The target is a bacterial Sigma-54 factor interaction domain-containing protein.

Target sequence: MPPLRERRDDIPLLAKHFLSHYCGKYGKREMLLTGDAMAALTAHEWRGNVRELRNLMERCALLATGVEVARAGLLAVWKGSGSPEGGETGPALDIRVPVSPERPDLKAAVRELERQLIRIALERTGGSRPKAAELLGISHPTLLYKAKEFGIEGG

Starting minibinder sequence: DDEREKLYRKLKKALDEAGFTYYYIDFDDRTFYAYIDIKDLDLSKVRRAIIEMLKLVLKYRLEKRQ

Here is the predicted structure of the unmutated complex.
Amino acid sequence: MPPLRERRDDIPLLAKHFLSHYCGKYGKREMLLTGDAMAALTAHEWRGNVRELRNLMERCALLATGVEVARAGLLAVWKGSGSPEGGETGPALDIRVPVSPERPDLKAAVRELERQLIRIALERTGGSRPKAAELLGISHPTLLYKAKEFGIEGG
Amino acid sequence: DDEREKLYRKLKKALDEAGFTYYYIDFDDRTFYAYIDIKDLDLSKVRRAIIEMLKLVLKYRLEKRQ
């Protein structure tokens, strides 16, 4: 069986399966892994393969509180050799875009994406709009226009 | 359904090939969800890749409604 790091697409499904199983075993309510937690699970090396993932989900079921397990909560219960690094934490896109079947709108989806990207680019550049535009691969005037449209002022 | 699953796998394959390693995507009938850690990634490449991903998702929704 290939290692989990070679079949990372399976990790979210396995994680959900194990977490649900252990929540049932321990009489806990169902818990949900948030997007940032799923990303951390997917990126991990899993040197202990499926066994390591299963053990982590059992710890989540036993030790985590609440109905959602975010990255911070996941890391709080994560122990053992090779500590969960999941790569460095940094700025991340957390996009929730309506794709209503009644009125799909690409422009609205792109606007929300660009709003989050502009905020992140400004954070990376300490508020420098010219450098933020360079990071995004757009012109400085375009960034200024979009930032005003989104209400993203220098503070 | 089978077309939704095909799109989901196409999206994940495209992100993997573009070099994203820390992400989670999902969608239902109303909402597209994406978490993407962009540590050290080129934001212009991220922007372009995500816009193309959004185009695929919305095109799928439009074609499915027809």
């Amino acid at each position: 069986m290939p290692p989990l790091r070679e079949r990372r697409d399976d990790i979210p499904l396995l994680a959900k399966h194990f977490l649900s199983h252990y929540c049932g075993k321990y009489g806990k309510r169902e818990m949900l892994l948030t997007g940032d937690a799923m990303a951390a699970l997917t990126a991990h090396e899993w040197r202990g393969n499926v066994r390591e993932l299963r053990n982590l989900m059992e710890r989540c079921a036993l030790l985590a509180t609440g109905v959602e397990v975010a990255r911070a909560g996941l890391l709080a219960v994560w122990k053992g050799s090779g500590s969960p690094e999941g790569g460095e934490t940094g700025p991340a896109l957390d996009i929730r875009v309506p794709v209503s079947p009644e009125r799909p709108d690409l422009k609205a989806a792109v606007r929300e994406l660009e709003r989050q990207l502009i905020r992140i680019a400004l954070e990376r550049t300490g508020g420098s709009r010219p450098k933020a535009a360079e990071l995004l691969g757009i012109s400085h005037p375009t960034l200024l226009y979009k930032a005003k449209e989104f209400g993203i002022e220098g503070g | 359904d089978d077309e939704r699953e095909k799109l989901y796998r196409k999206l994940k394959k495209a992100l993997d090939e573009a070099g994203f390693t820390y992400y989670y995507i999902d969608f239902d009938d109303r909402t597209f969800y994406a978490y993407i850690d962009i540590k050290d990634l080129d934001l212009s490449k991220v922007r372009r890749a995500i816009i193309e991903m959004l185009k695929l998702v919305l095109k799928y929704r439009l074609e499915k409604r027809q």

All structures and outcomes here are computed predictions, and none has been confirmed by experiment.

Trial 1 makes I36->M + L54->A in the binder. I36, in strand 2, forms a backbone hydrogen bond with target L93, and L54, in helix 2, rests against target A109 and L113. Of the two designs, the starting one is predicted to bind far better, and it is kept. The variant has no reliable placement on the target. Alanine may leave a hydrophobic gap, or methionine may disturb the strand.

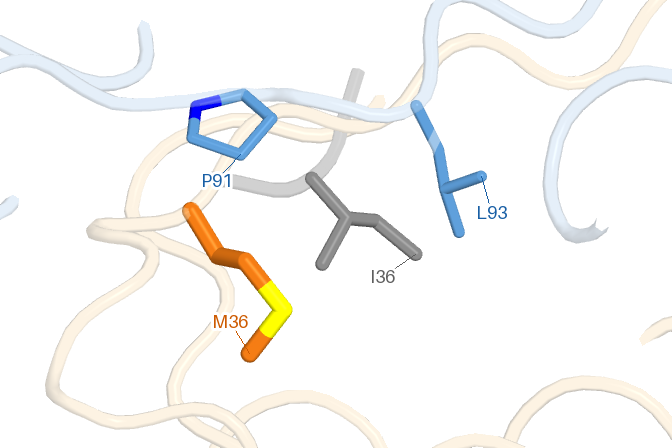
The I36->M edit near target P91 and L93, with the old side chain gray, the new one orange and target residues blue. These views use one predicted model apiece and draw its polar contacts as dashes; the text goes by what most predictions agree on, which may be fewer bonds.

Trial 2 is Y23->K + R61->M. Binder Y23, in strand 1, grazes target A39, and R61, in helix 2, lies against target V99. The variant is predicted to bind about as before and is not adopted. M61 still meets V99, suggesting that a long nonpolar chain can replace arginine's stem. The binder shifts, trading a salt bridge with target D9 for one with target R71.

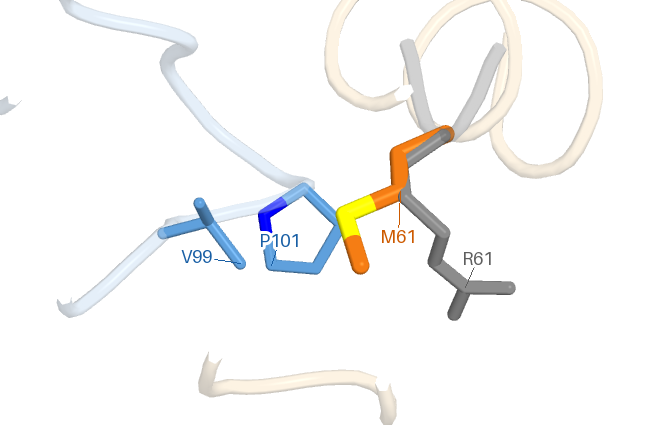
The R61->M edit beside target V99 and P101.

Trial 3, F32->E, changes a strand 2 residue whose backbone pairs with target V97. Against the best design so far, it is predicted to give a far poorer binder and is dropped. No dependable complex emerges, probably because a charge is costly to bury among nonpolar neighbors.

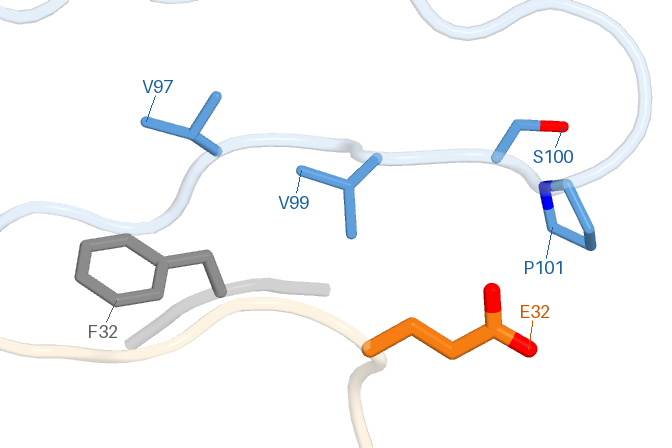
The F32->E edit with target V97, V99, S100 and P101.

Trial 4 is R30->Q + I50->Q. The binder's loop residue R30 bonds backbone to backbone with target V99, and I50, in helix 2, touches target L113. The best design so far is predicted to be much the better binder and stays. The variant cannot be placed with confidence. A polar group at hydrophobic position 50 is a plausible cause, although neither edit is tested alone.

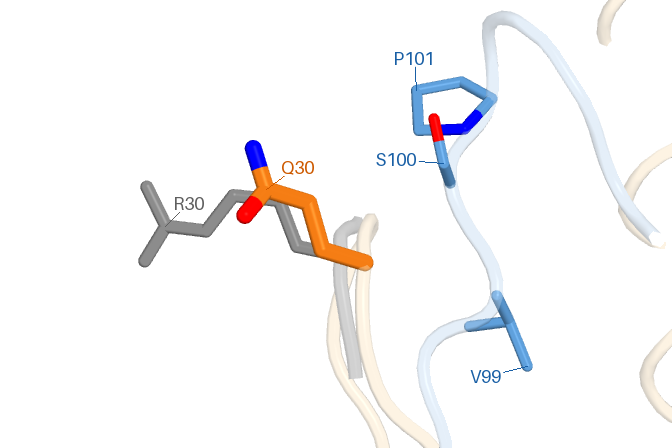
The R30->Q edit near target V99, S100 and P101.

Trial 5 is D29->W + A34->V. Binder D29, in a loop, skims target V99 to P101, and A34, in strand 2, pairs with the backbone of target I95. Predicted binding is about the same, and neither edit is kept. Tryptophan remains at the fringe, and valine preserves the backbone bond, so position 34 appears to accept a small increase in size.

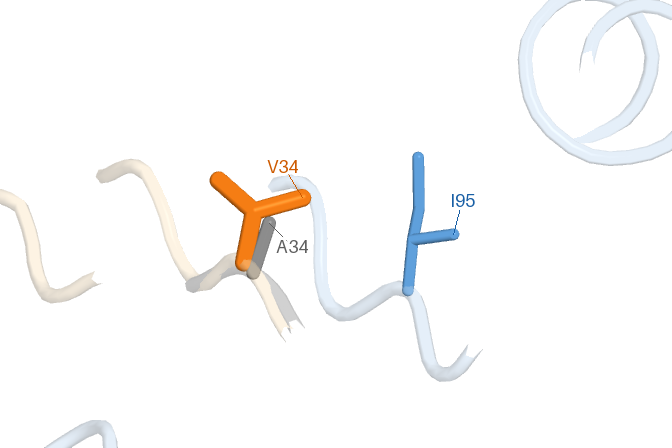
The A34->V edit beside target I95.

Trial 6, F32->L, returns to the strand position paired with target V97. The edit is predicted to give a better binder and is carried forward. The backbone bond persists, while binder R30 gains contact with target P101, and binder L41 with target R124 and L135. Leucine stays hydrophobic, unlike glutamate, and may fit more easily than the phenyl ring.

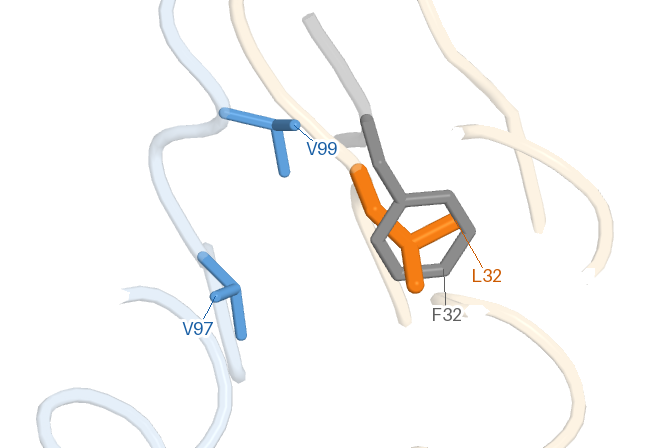
The F32->L edit with target V97 and V99.

Trial 7 is R30->E + R47->S. Besides its backbone bond, binder R30 now touches target P101 and forms a salt bridge with E102. Binder R47, in helix 2, bridges to target E114 and leans on L117. The best design so far is predicted to bind far better and is retained. The variant shifts, keeping the backbone bond but losing both salt bridges. Serine seems too short to reach E114, and glutamate may repel E102.

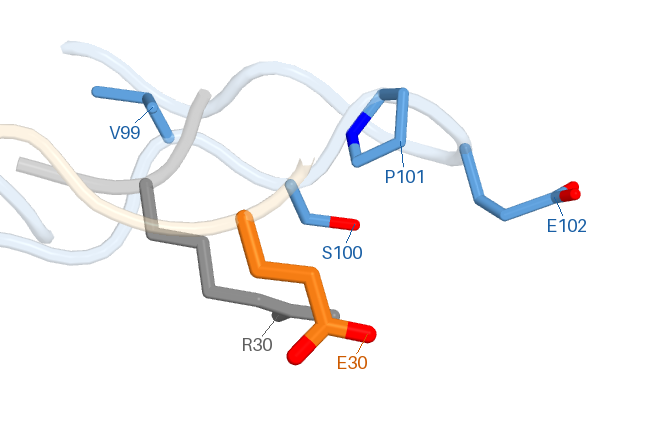
The R30->E edit near target V99, S100, P101 and E102.

Trial 8, R30->H + A34->L, alters the binder residues paired with target V99 and I95. The variant is predicted to bind much less readily and is discarded. H30 lacks the salt bridge, L34 presses on target I95, and the binder shifts, breaking the backbone bond between its L43 and target L135. Leucine may be too bulky where valine fits, though the paired edit leaves this uncertain.

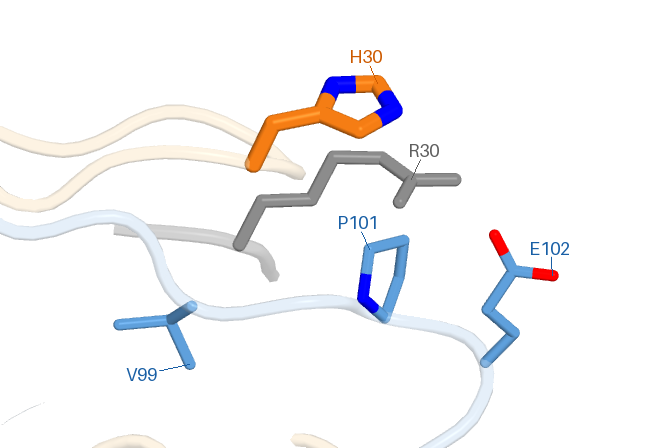
The R30->H edit with target V99, P101 and E102.

Trial 9 is R47->H + I50->T, both in binder helix 2. R47 engages target E114 and L117, and I50 sits against target I95 and L113. The pair is predicted to leave a far poorer binder and is rejected. No trustworthy bound arrangement is found. Histidine probably lacks the reach and charge for the salt bridge, while threonine offers less hydrophobic surface.

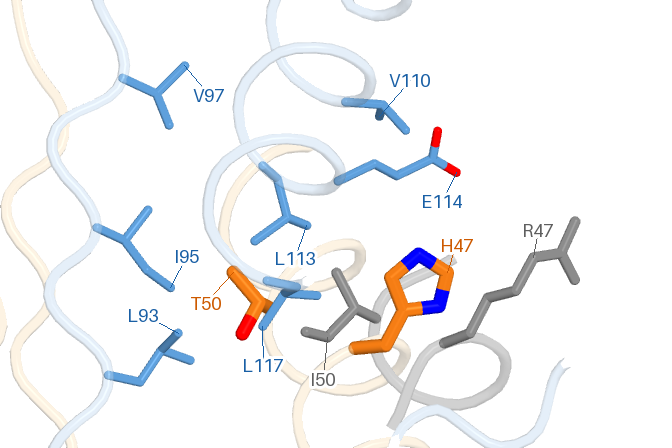
The R47->H + I50->T edits among target I95, L113, E114 and L117.

Trial 10, R47->K, changes only the binder's partner for target E114 and L117. Neither design is predicted to bind appreciably better, so arginine stays. Lysine preserves both the salt bridge and the contact with L117, which suggests that a long, positive side chain is what matters here.

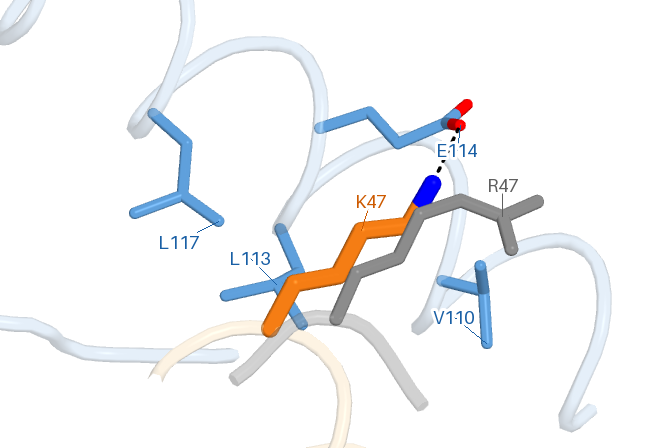
The R47->K edit with target V110, L113, E114 and L117.

Trial 11, I36->R, replaces the strand residue paired with target L93. The binder is now expected to bind far less readily, and I36 is kept. The variant has no reliable binding position. Although the original bond uses the backbone, the side chain evidently matters, perhaps because branched, nonpolar isoleucine steadies the strand.

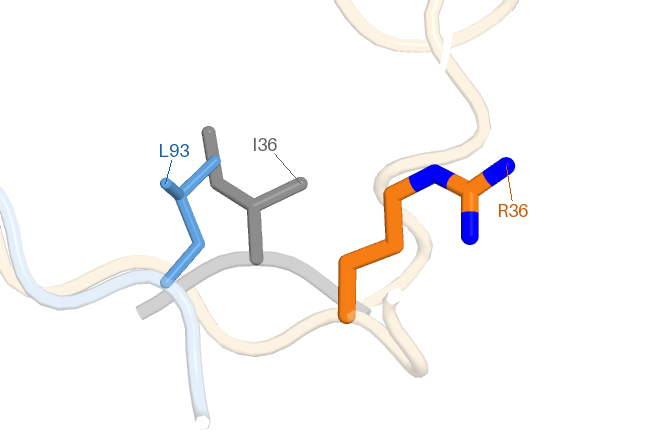
The I36->R edit beside target L93.

Trial 12 is R30->G + R61->Q. Binder R30 contacts target V99, P101 and E102, while binder R61 now hydrogen bonds to the backbone of V99. The pair is predicted to give a better binder, and both edits are carried forward. In a shifted complex, G30 keeps only the backbone bond, and Q61 meets target P101. The salt bridge to E102 thus appears dispensable. Glycine may ease the turn into strand 2, but either edit could supply the gain.

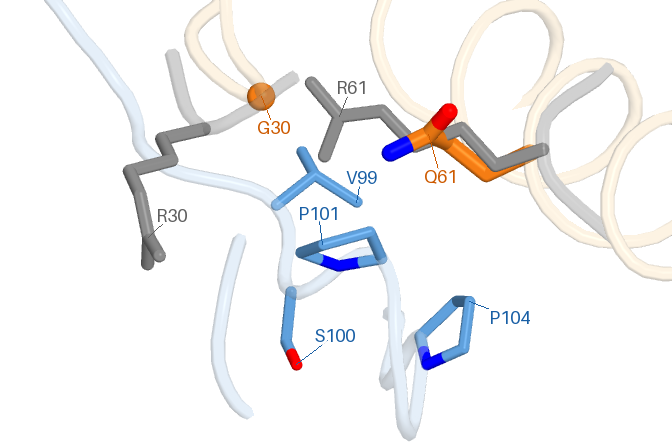
The R30->G + R61->Q edits near target V99, S100, P101 and P104.

Trial 13 is E5->M + Y35->N. Binder E5, in helix 1, has no consistent partner, and Y35, in strand 2, covers target A92 and D94. The best design so far is predicted to bind far better and stands. The variant sits differently, with M5 against target R59 and L63, and N35 hydrogen bonded to target R47 and the G90 backbone. Losing the aromatic ring may loosen the strand, or methionine may favor a competing arrangement.

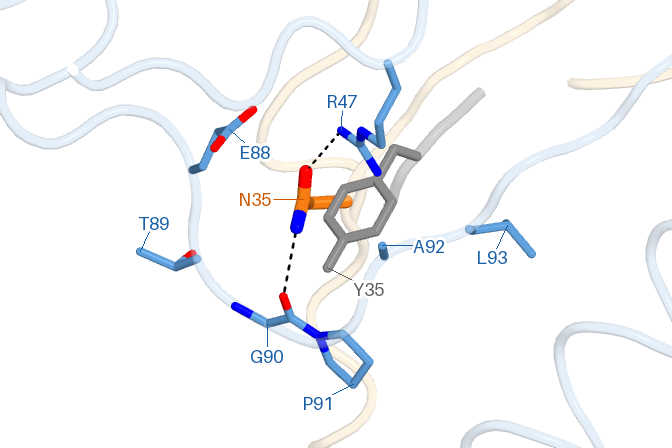
The Y35->N edit with target R47, G90, P91 and A92.

Trial 14 is Y24->H + L32->F. Binder Y24, in strand 1, only brushes target R59, and L32 pairs with target V97. The variant is predicted to bind less readily and is set aside. As the binder shifts, H24 reaches target L75 and W78, and F32 adds contact with target V99. The result agrees with the earlier preference for leucine at 32, although histidine may contribute.

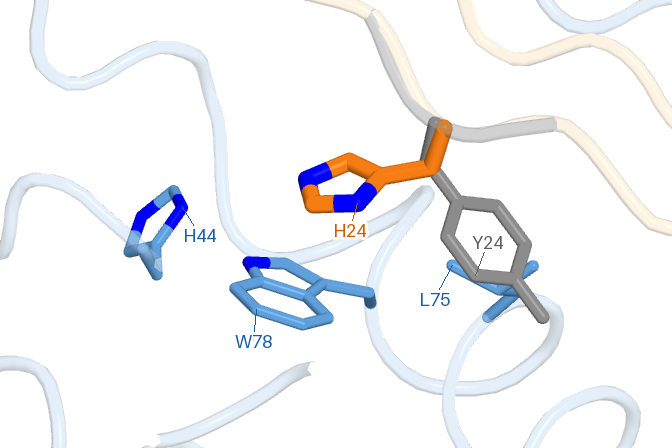
The Y24->H edit near target H44, L75 and W78.

Trial 15, G30->F + I36->L, changes the binder's backbone partners for target V99 and L93. It is predicted to leave a much poorer binder and is not kept. No convincing complex forms in the prediction. Phenylalanine may crowd the loop, or leucine, which like methionine and arginine lacks a branch next to the backbone, may support the strand less well.

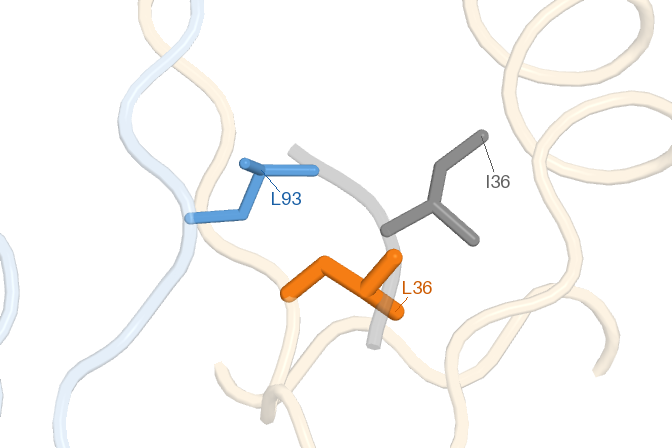
The I36->L edit beside target L93.

Trial 16 is A34->Y + L58->D. Binder A34 pairs with target I95, and L58, in helix 2, nestles against target P104, D105 and L106. The best design so far remains the better predicted binder by a wide margin. In the shifted variant, Y34 leans on I95, and D58 retains only L106. Tyrosine may crowd the strand, and aspartate both removes hydrophobic surface and brings a like charge near D105.

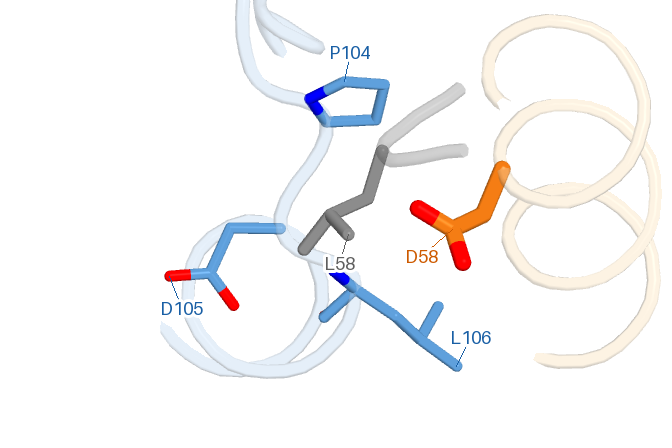
The L58->D edit with target P104, D105 and L106.

Trial 17 is L41->I + R65->Y. The binder's loop residue L41 touches target R124 and L135, and R65, in helix 2, hydrogen bonds to the backbone of target E102. The variant is predicted to bind less readily and is dropped. I41 makes no lasting contact, and Y65 lies against target P101 and E102 without the hydrogen bond. Either loss could explain the decline.

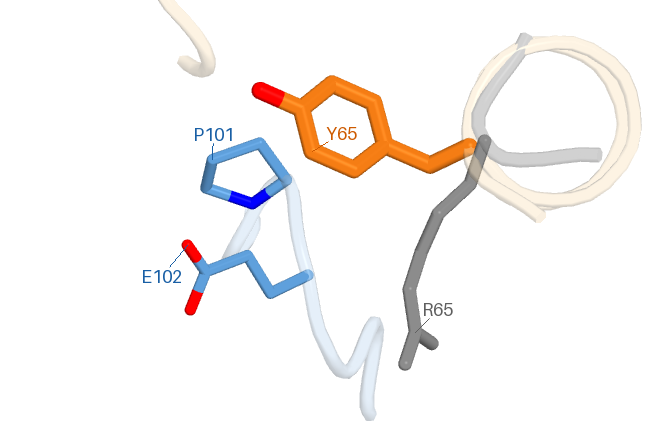
The R65->Y edit near target P101 and E102.

Trial 18 is D37->Y + I51->V. Binder D37, in strand 2, scarcely reaches target P91 and A92, and I51, in helix 2, contacts target V110. The pair is predicted to give a better binder, and both edits are kept. The binder shifts, with Y37 settling against target S81 and A92 while V51 still meets V110. The ring's added surface is a plausible reason, though its effect is not isolated.

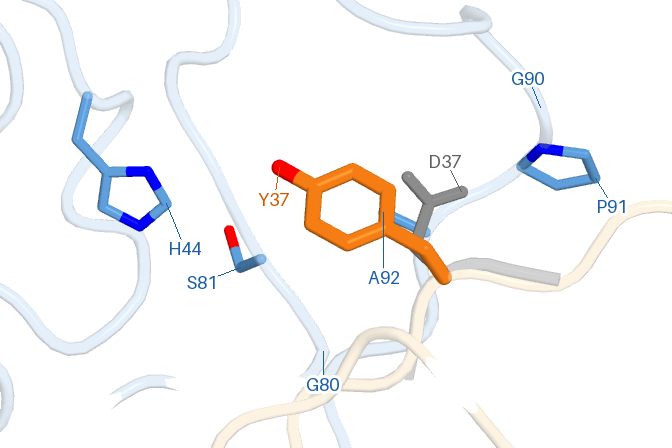
The D37->Y edit with target G80, S81, P91 and A92.

The best design overall carries R30->G + L32 in place of F32 + D37->Y + I51->V + R61->Q. It is predicted to bind far better than the starting design, with a confidently modelled interface.

Final sequence: DDEREKLYRKLKKALDEAGFTYYYIDFDDGTLYAYIYIKDLDLSKVRRAIVEMLKLVLKYQLEKRQ

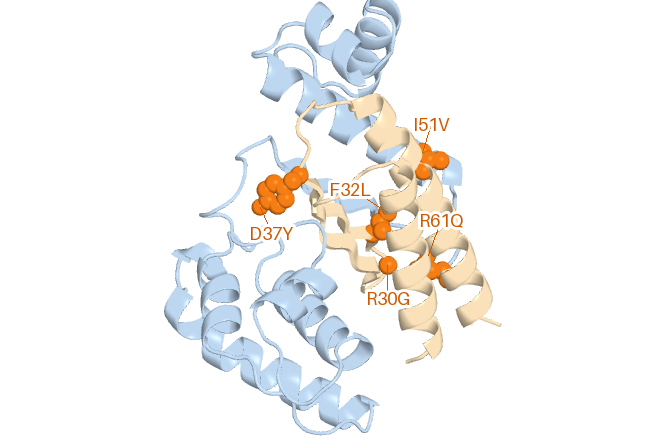
The whole final complex, with the target pale blue, the binder pale orange and side chains that differ from the start as orange spheres.

The predictions favor a binder whose positions 30, 32, 34, 36 and 38 pair through the backbone with target V99, V97, I95, L93 and P91. Along this stretch they favor leucine at 32, a small residue at 34 and isoleucine at 36. Glycine at 30 and tyrosines at 35 and 37 also belong to the best design, though their support comes from paired edits.

Helix 2 carries most of the remaining interface. Hydrophobic binder residues at 43, 46, 50, 51, 54 and 58 meet target residues including L93, I95, L106, V110, L113 and L135, helped by binder L41 in the preceding loop. Binder position 47 suits arginine or lysine opposite target E114, while glutamine at 61 and arginine at 65 hydrogen bond to the backbone of the target's loop.

The predictions argue most directly against glutamate at binder position 32 and arginine at 36. Paired edits also caution against bulk at 34, shorter side chains at 47, and small or polar replacements at 50, 54 and 58. New contacts alone do not ensure better predicted binding, and the favored designs keep both the strand pairing and the hydrophobic face of the helix intact.